The target is the bacterial endoribonuclease YoeB.

Its sequence: MWKIDFSQRVLKDAKKIKSANLDSNLKDLLDILKVNPYQPPYEKLSGNLKKYYSRRINIQHRLVYSIDEENQVIKVVSIWSHINKS

Our starting nanobody, numbered sequentially along the chain: EVQLVESGGGLVQPGGSLRLSCAASGFIFGILSMAWYRQAPGKGRELVAGIRDDGDTNYADSVKGRFTISRDNAKNTLYLQMNSLRPEDTAVYYCAALSHTIGWDTEDVMFWGQGTLVTVSS

The two are predicted to dock like this:
Amino acid sequence: MWKIDFSQRVLKDAKKIKSANLDSNLKDLLDILKVNPYQPPYEKLSGNLKKYYSRRINIQHRLVYSIDEENQVIKVVSIWSHINKS
Amino acid sequence: EVQLVESGGGLVQPGGSLRLSCAASGFIFGILSMAWYRQAPGKGRELVAGIRDDGDTNYADSVKGRFTISRDNAKNTLYLQMNSLRPEDTAVYYCAALSHTIGWDTEDVMFWGQGTLVTVSS
Repeated sequence: MWKIDFSQRVLKDAKKIKSANLDSNLKDLLDILKVNPYQPPYEKLSGNLKKYYSRRINIQHRLVYSIDEENQVIKVVSIWSHINKS
Repeated sequence: EVQLVESGGGLVQPGGSLRLSCAASGFIFGILSMAWYRQAPGKGRELVAGIRDDGDTNYADSVKGRFTISRDNAKNTLYLQMNSLRPEDTAVYYCAALSHTIGWDTEDVMFWGQGTLVTVSS
């Protein structure tokens, strides 16, 4: 089972999101990551962000994370609400 | 702003019961592991009980069978039911939110409450 590690930025950003079912959608995604971070669907990001993955939380938001296979840790680093900023 | 606000502490006789509450705000409560720690005079903070986001619990050996940790994700509230209290349970009790889903080390606590005093004495 994979360990999920949260940044303070993620937790602060998440409190600003006013979206129905955000809490439950995020919890469902995290439960998937705990079992298998490579289970589709996900996107592998490109360019400067090629070490990161993203998954859709809702229509407007994606969870951004990296995978540390050596330690079996998933580092949740950002929630994107619109492209281009993280 | 993140806040963890403890309540329910007080003076109680040995063998008595108290229920602690921790009202959380400013973060998504349901995705974090939460815990109660305590600090007796002259000692470091020690884990009392922890509860993961999926409801799995962990108890210090000294409180097993007497204390029950629970959470209400709809109310963003963490609880500690303390039964069969002993004088050695006297401490300041702290609500804590952890930065990850596994483990209870104090170094991994992201947010601390201000604490509530529990005194067990005749």

Every structure and binding effect here is predicted by computer, not measured at the bench.

## Round 1: G30S

We begin in the binder's CDR1. The predicted effect of G30S on affinity is beneficial. With glycine, the nanobody has no reliable pose; with serine it settles into one, S30 just grazing target K27. So light a contact explains little, but serine may steady the loop. We keep it.

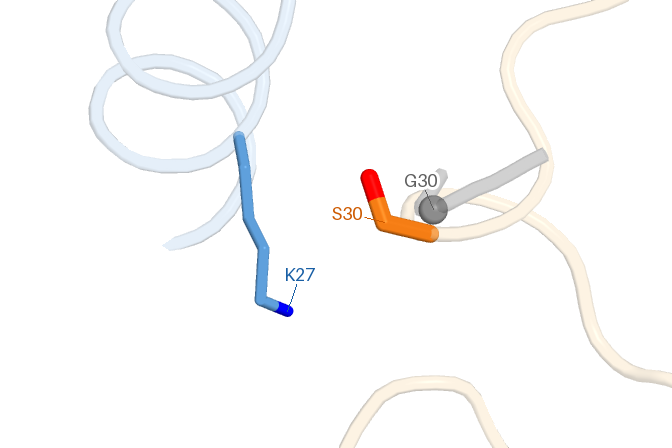
G30S beside target K27, with the old side chain in gray, the new in orange and target residues in blue. Each close-up shows one of several predicted models, with close polar atoms joined by dashes; the text follows the consensus of the predictions, so the two can differ.

## Round 2: S30A

Binding after S30A is predicted to be weaker. The touch on target K27 gives way to an uncertain pose. Alanine also restricts the backbone more than glycine, so serine's polar hydroxyl probably matters. S30 stays.

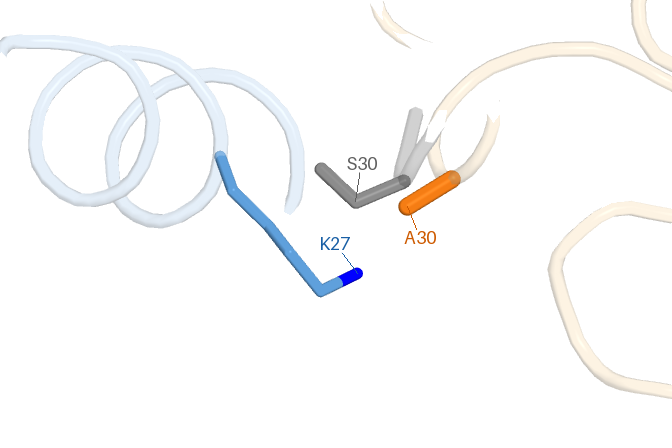
S30A beside target K27.

## Round 3: D53P

Now to CDR2. The D53P variant's modelled affinity probably sinks far below the best design so far. D53 forms salt bridges with target K27 and K34, despite the like charge of target D31 nearby. Proline removes the charge and constrains the backbone, and either could explain why no clear pose remains.

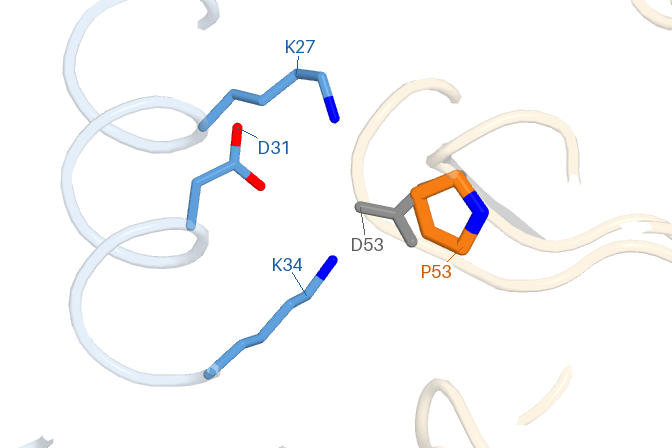
D53P laid onto the earlier pose, with target K27, D31 and K34.

## Round 4: S99F

In CDR3, the expected effect of S99F on affinity is strongly detrimental. S99 hydrogen-bonds to target F6, backbone to backbone, whereas the variant cannot be placed reliably. Presumably the ring lacks room where the two main chains meet.

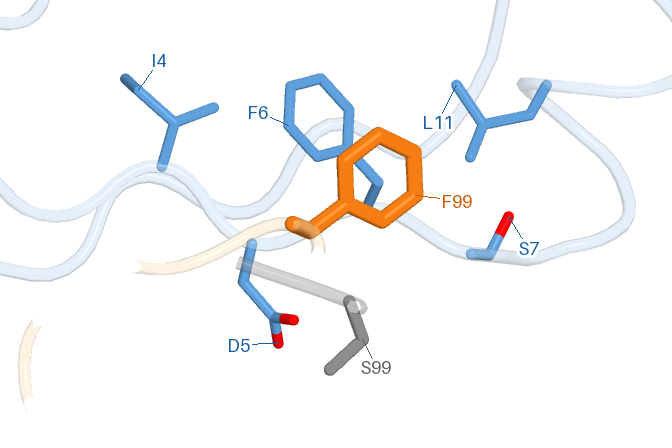
S99F laid onto the earlier pose, with target I4, D5, F6, S7 and L11.

## Round 5: M110S

Computed binding after M110S, also in CDR3, is much weaker. Methionine rests against target Q8 and L11; with serine, no convincing pose emerges. A short polar group may be a poor neighbour for that leucine.

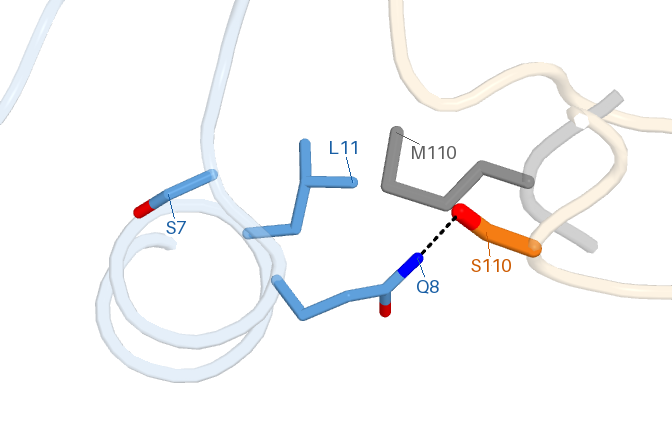
M110S with target S7, Q8 and L11.

## Round 6: H100V

The H100V variant's predicted affinity probably rises far above the best design so far. Both side chains at this CDR3 position lie against target K3 and D5, so the contacts don't tell us why. Valine favors an extended backbone, which might help the loop pair with the target's strand. We carry V100 forward alongside S30.

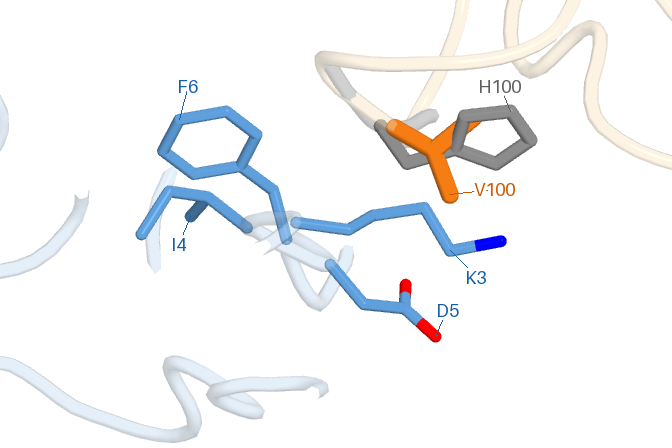
H100V with target K3, I4, D5 and F6.

## Round 7: T101G

Next door, the modelled effect of T101G on affinity is severely detrimental. Threonine hydrogen-bonds to the backbone of target I4 through both main chain and side chain, and leans on target F6 and K34. Glycine leaves the pose undefined, plausibly because it removes that side chain and loosens the loop.

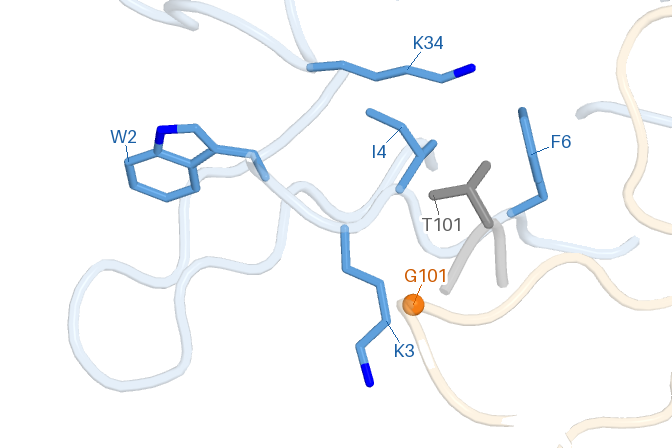
T101G laid onto the earlier pose, with target W2, K3, I4, F6 and K34.

## Round 8: G26P

Back in CDR1, binding after G26P is expected to be weaker. G26 brushes target K15, while proline finds no lasting partner. Binder F27 gains packing with target A14, I17 and D23, but binder I28 loses target D23 and binder M110 loses target F6. The rearrangement seems to cost more than it returns.

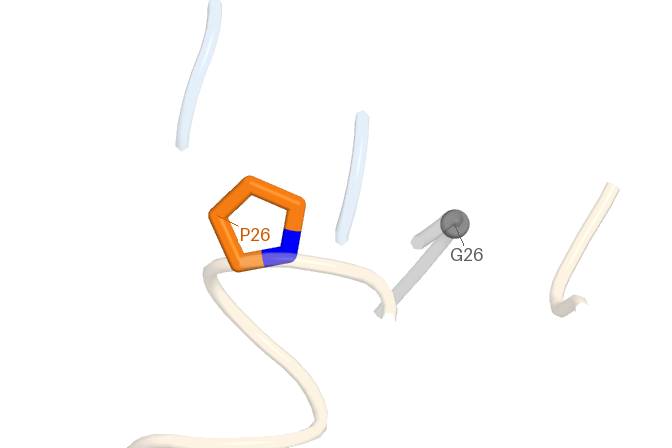
G26P, with the old binder laid onto the new pose.

## Round 9: M110A

The M110A variant's computed affinity probably rises above the best design so far. Methionine by now spreads over target F6, S7, Q8 and L11. Alanine sits against Q8 alone, and its backbone hydrogen-bonds to that residue. Perhaps a small side chain lets the main chain approach, though serine's earlier result suggests it must also be nonpolar. A110 joins S30 and V100.

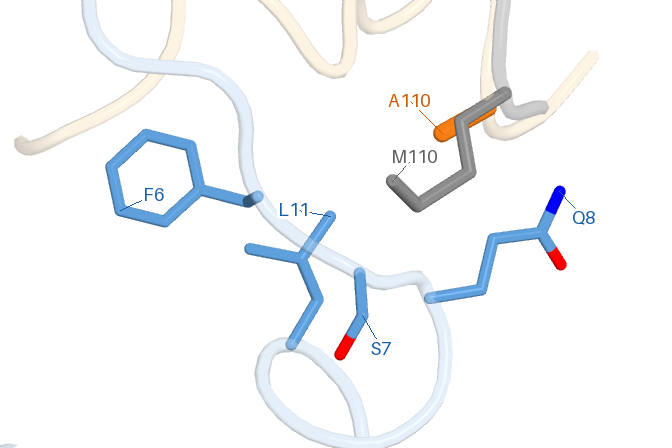
M110A with target F6, S7, Q8 and L11.

## Round 10: T101L

The predicted effect of T101L on affinity is strongly detrimental. Threonine holds its hydrogen bonds to target I4 and nestles against I4 and K34; leucine yields no dependable pose. Taken with glycine, this points to a need for threonine's hydroxyl, its compact branched shape, or both.

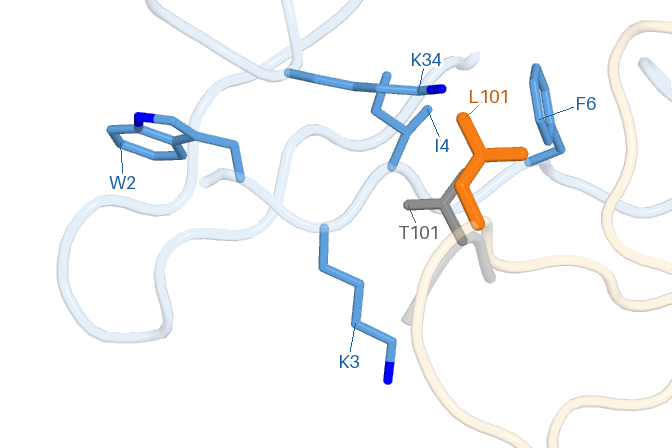
T101L with target W2, K3, I4, F6 and K34.

## Round 11: L32F

Modelled binding after L32F, in CDR1, is much weaker. Either residue meets target F6 and L11. Elsewhere, binder I28 picks up target I17 and binder A110 picks up target L11, while binder V2 and F111 both lose target K12. The larger ring may shift how the whole nanobody sits.

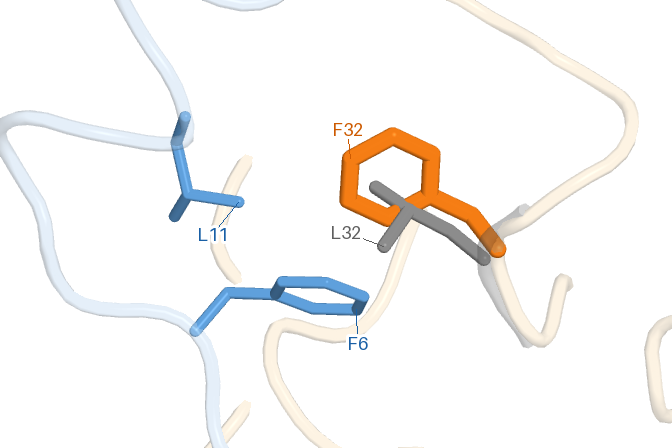
L32F with target F6 and L11.

## Round 12: I102W

Returning to CDR3, the I102W variant's expected affinity probably falls below the best design so far. Tryptophan lies against target K3, just as isoleucine does, so its extra bulk finds no new partner.

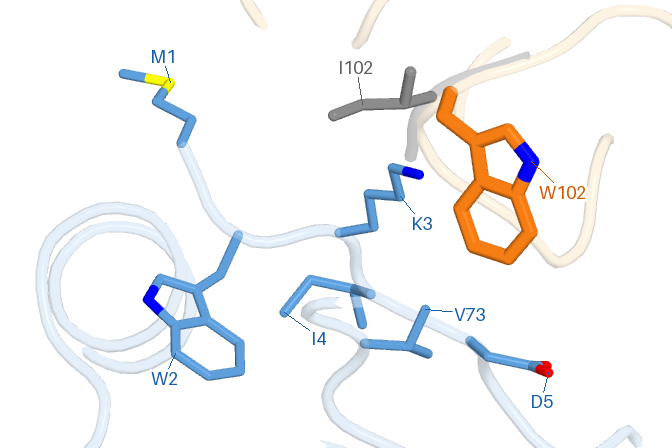
I102W with target M1 through D5 and V73.

## Round 13: G26R

The computed effect of G26R on affinity is detrimental. Glycine skims target L11, K12 and K15; arginine instead reaches target A20 and forms a salt bridge with D23. Binder F27 gains target A14, but binder I28 loses target A14 and D23, and binder V2 loses target K12. As with proline, replacing glycine appears to disturb its neighbours' packing.

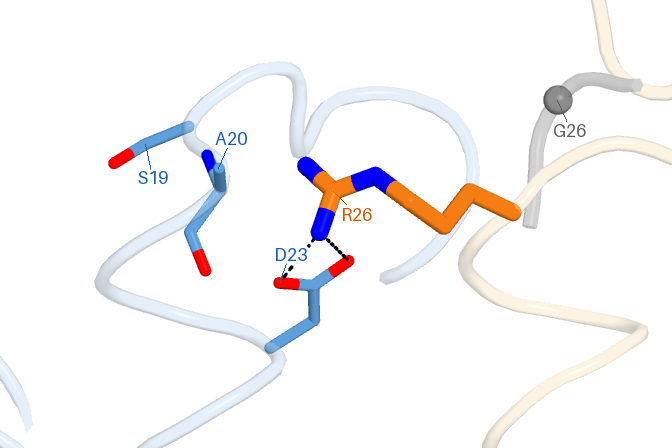
G26R with target S19, A20 and D23, the old binder laid onto the new pose.

## Round 14: D108Q

Binding after D108Q, in CDR3, is predicted to be weaker. Both residues make only glancing contact with target K3. The negative charge may attract that lysine even without a salt bridge, a pull that neutral glutamine would lose.

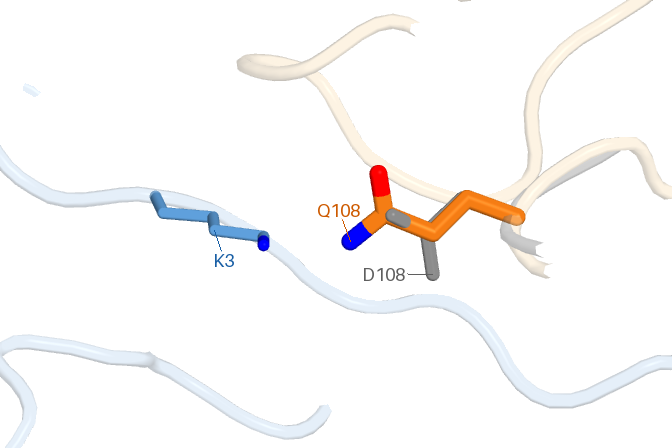
D108Q beside target K3.

## Round 15: I102V

The I102V variant's modelled affinity probably drops below the best design so far. Packing against target K3 persists, so the contacts offer no clear cause. With both a larger and a smaller residue losing ground, isoleucine may simply fit the lysine's hydrocarbon stretch better.

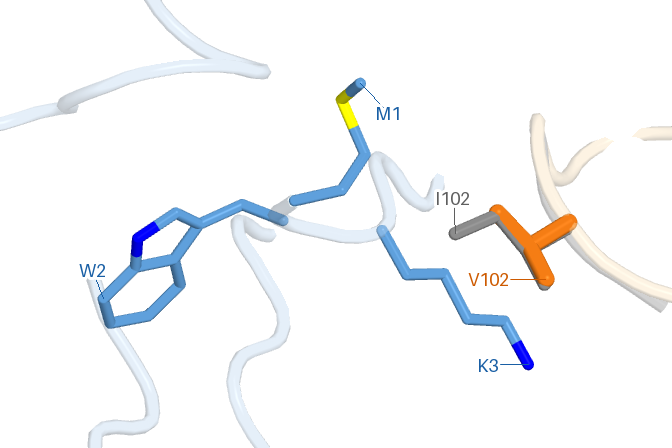
I102V with target M1, W2 and K3.

## Round 16: S30N

As for the effect of S30N on affinity, essentially none is expected. Serine grazes target K27; asparagine lightly touches target D23 and S24 as well, while binder V2 loses target K12. This fits a preference for a modest polar side chain here. We stay with serine.

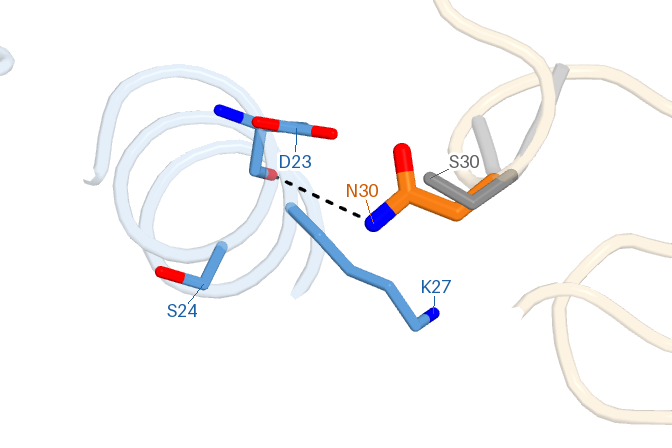
S30N with target D23, S24 and K27.

## Round 17: A110L

Computed binding after A110L is much weaker. Leucine reaches target L11 but gives up the hydrogen bond and packing with target Q8. Binder I28 gains target I17, and binder V2 loses target K12. Branched leucine may hold the backbone away, and adapt less readily than flexible methionine.

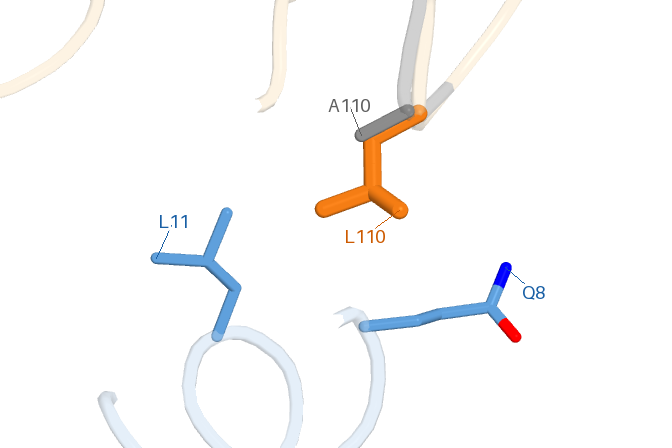
A110L with target Q8 and L11.

## What YoeB wants from a binder

The best design overall is G30S+H100V+M110A, with a confidently modelled interface and predicted binding far stronger than the start.

Its sequence: EVQLVESGGGLVQPGGSLRLSCAASGFIFSILSMAWYRQAPGKGRELVAGIRDDGDTNYADSVKGRFTISRDNAKNTLYLQMNSLRPEDTAVYYCAALSVTIGWDTEDVAFWGQGTLVTVSS

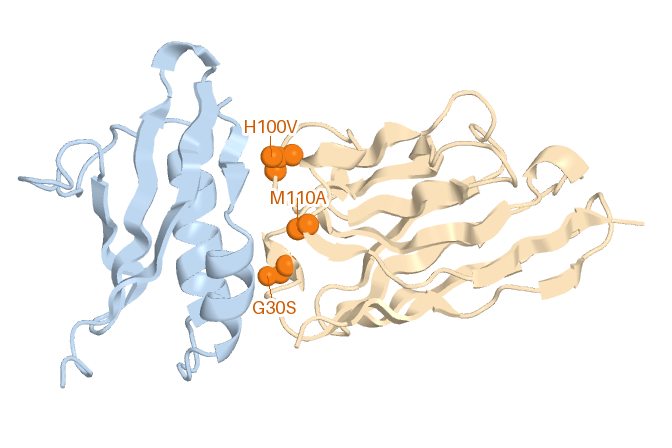
The whole final complex, with the target in pale blue, the binder in pale orange and the side chains that differ from the start as orange spheres.

So what do the predictions favor? First, a CDR3 that pairs with the target's strand, with binder S99 and T101 hydrogen-bonded to target F6 and I4. That stretch does best with small serine at 99, valine at 100, threonine at 101 and isoleucine at 102. Further along, 108 prefers an acid near target K3, and 110 a small nonpolar residue against target Q8.

Second, they favor hydrophobic packing across the target's helices and the adjoining strand. Binder I28 meets target A14 and D23; binder I31 meets target F6, K27 and L30; and binder L32 meets target F6 and L11. Binder V2 and F111 share target K12. Around this sit a polar residue at binder position 30 and an aspartate at 53, bridging target K27 and K34.

Finally, they argue against replacing binder G26 or T101, against proline at 53, against aromatic bulk at 32, 99 or 102, and against serine or leucine at 110. On this target, a new contact is seldom predicted to pay off when it displaces the packing around it.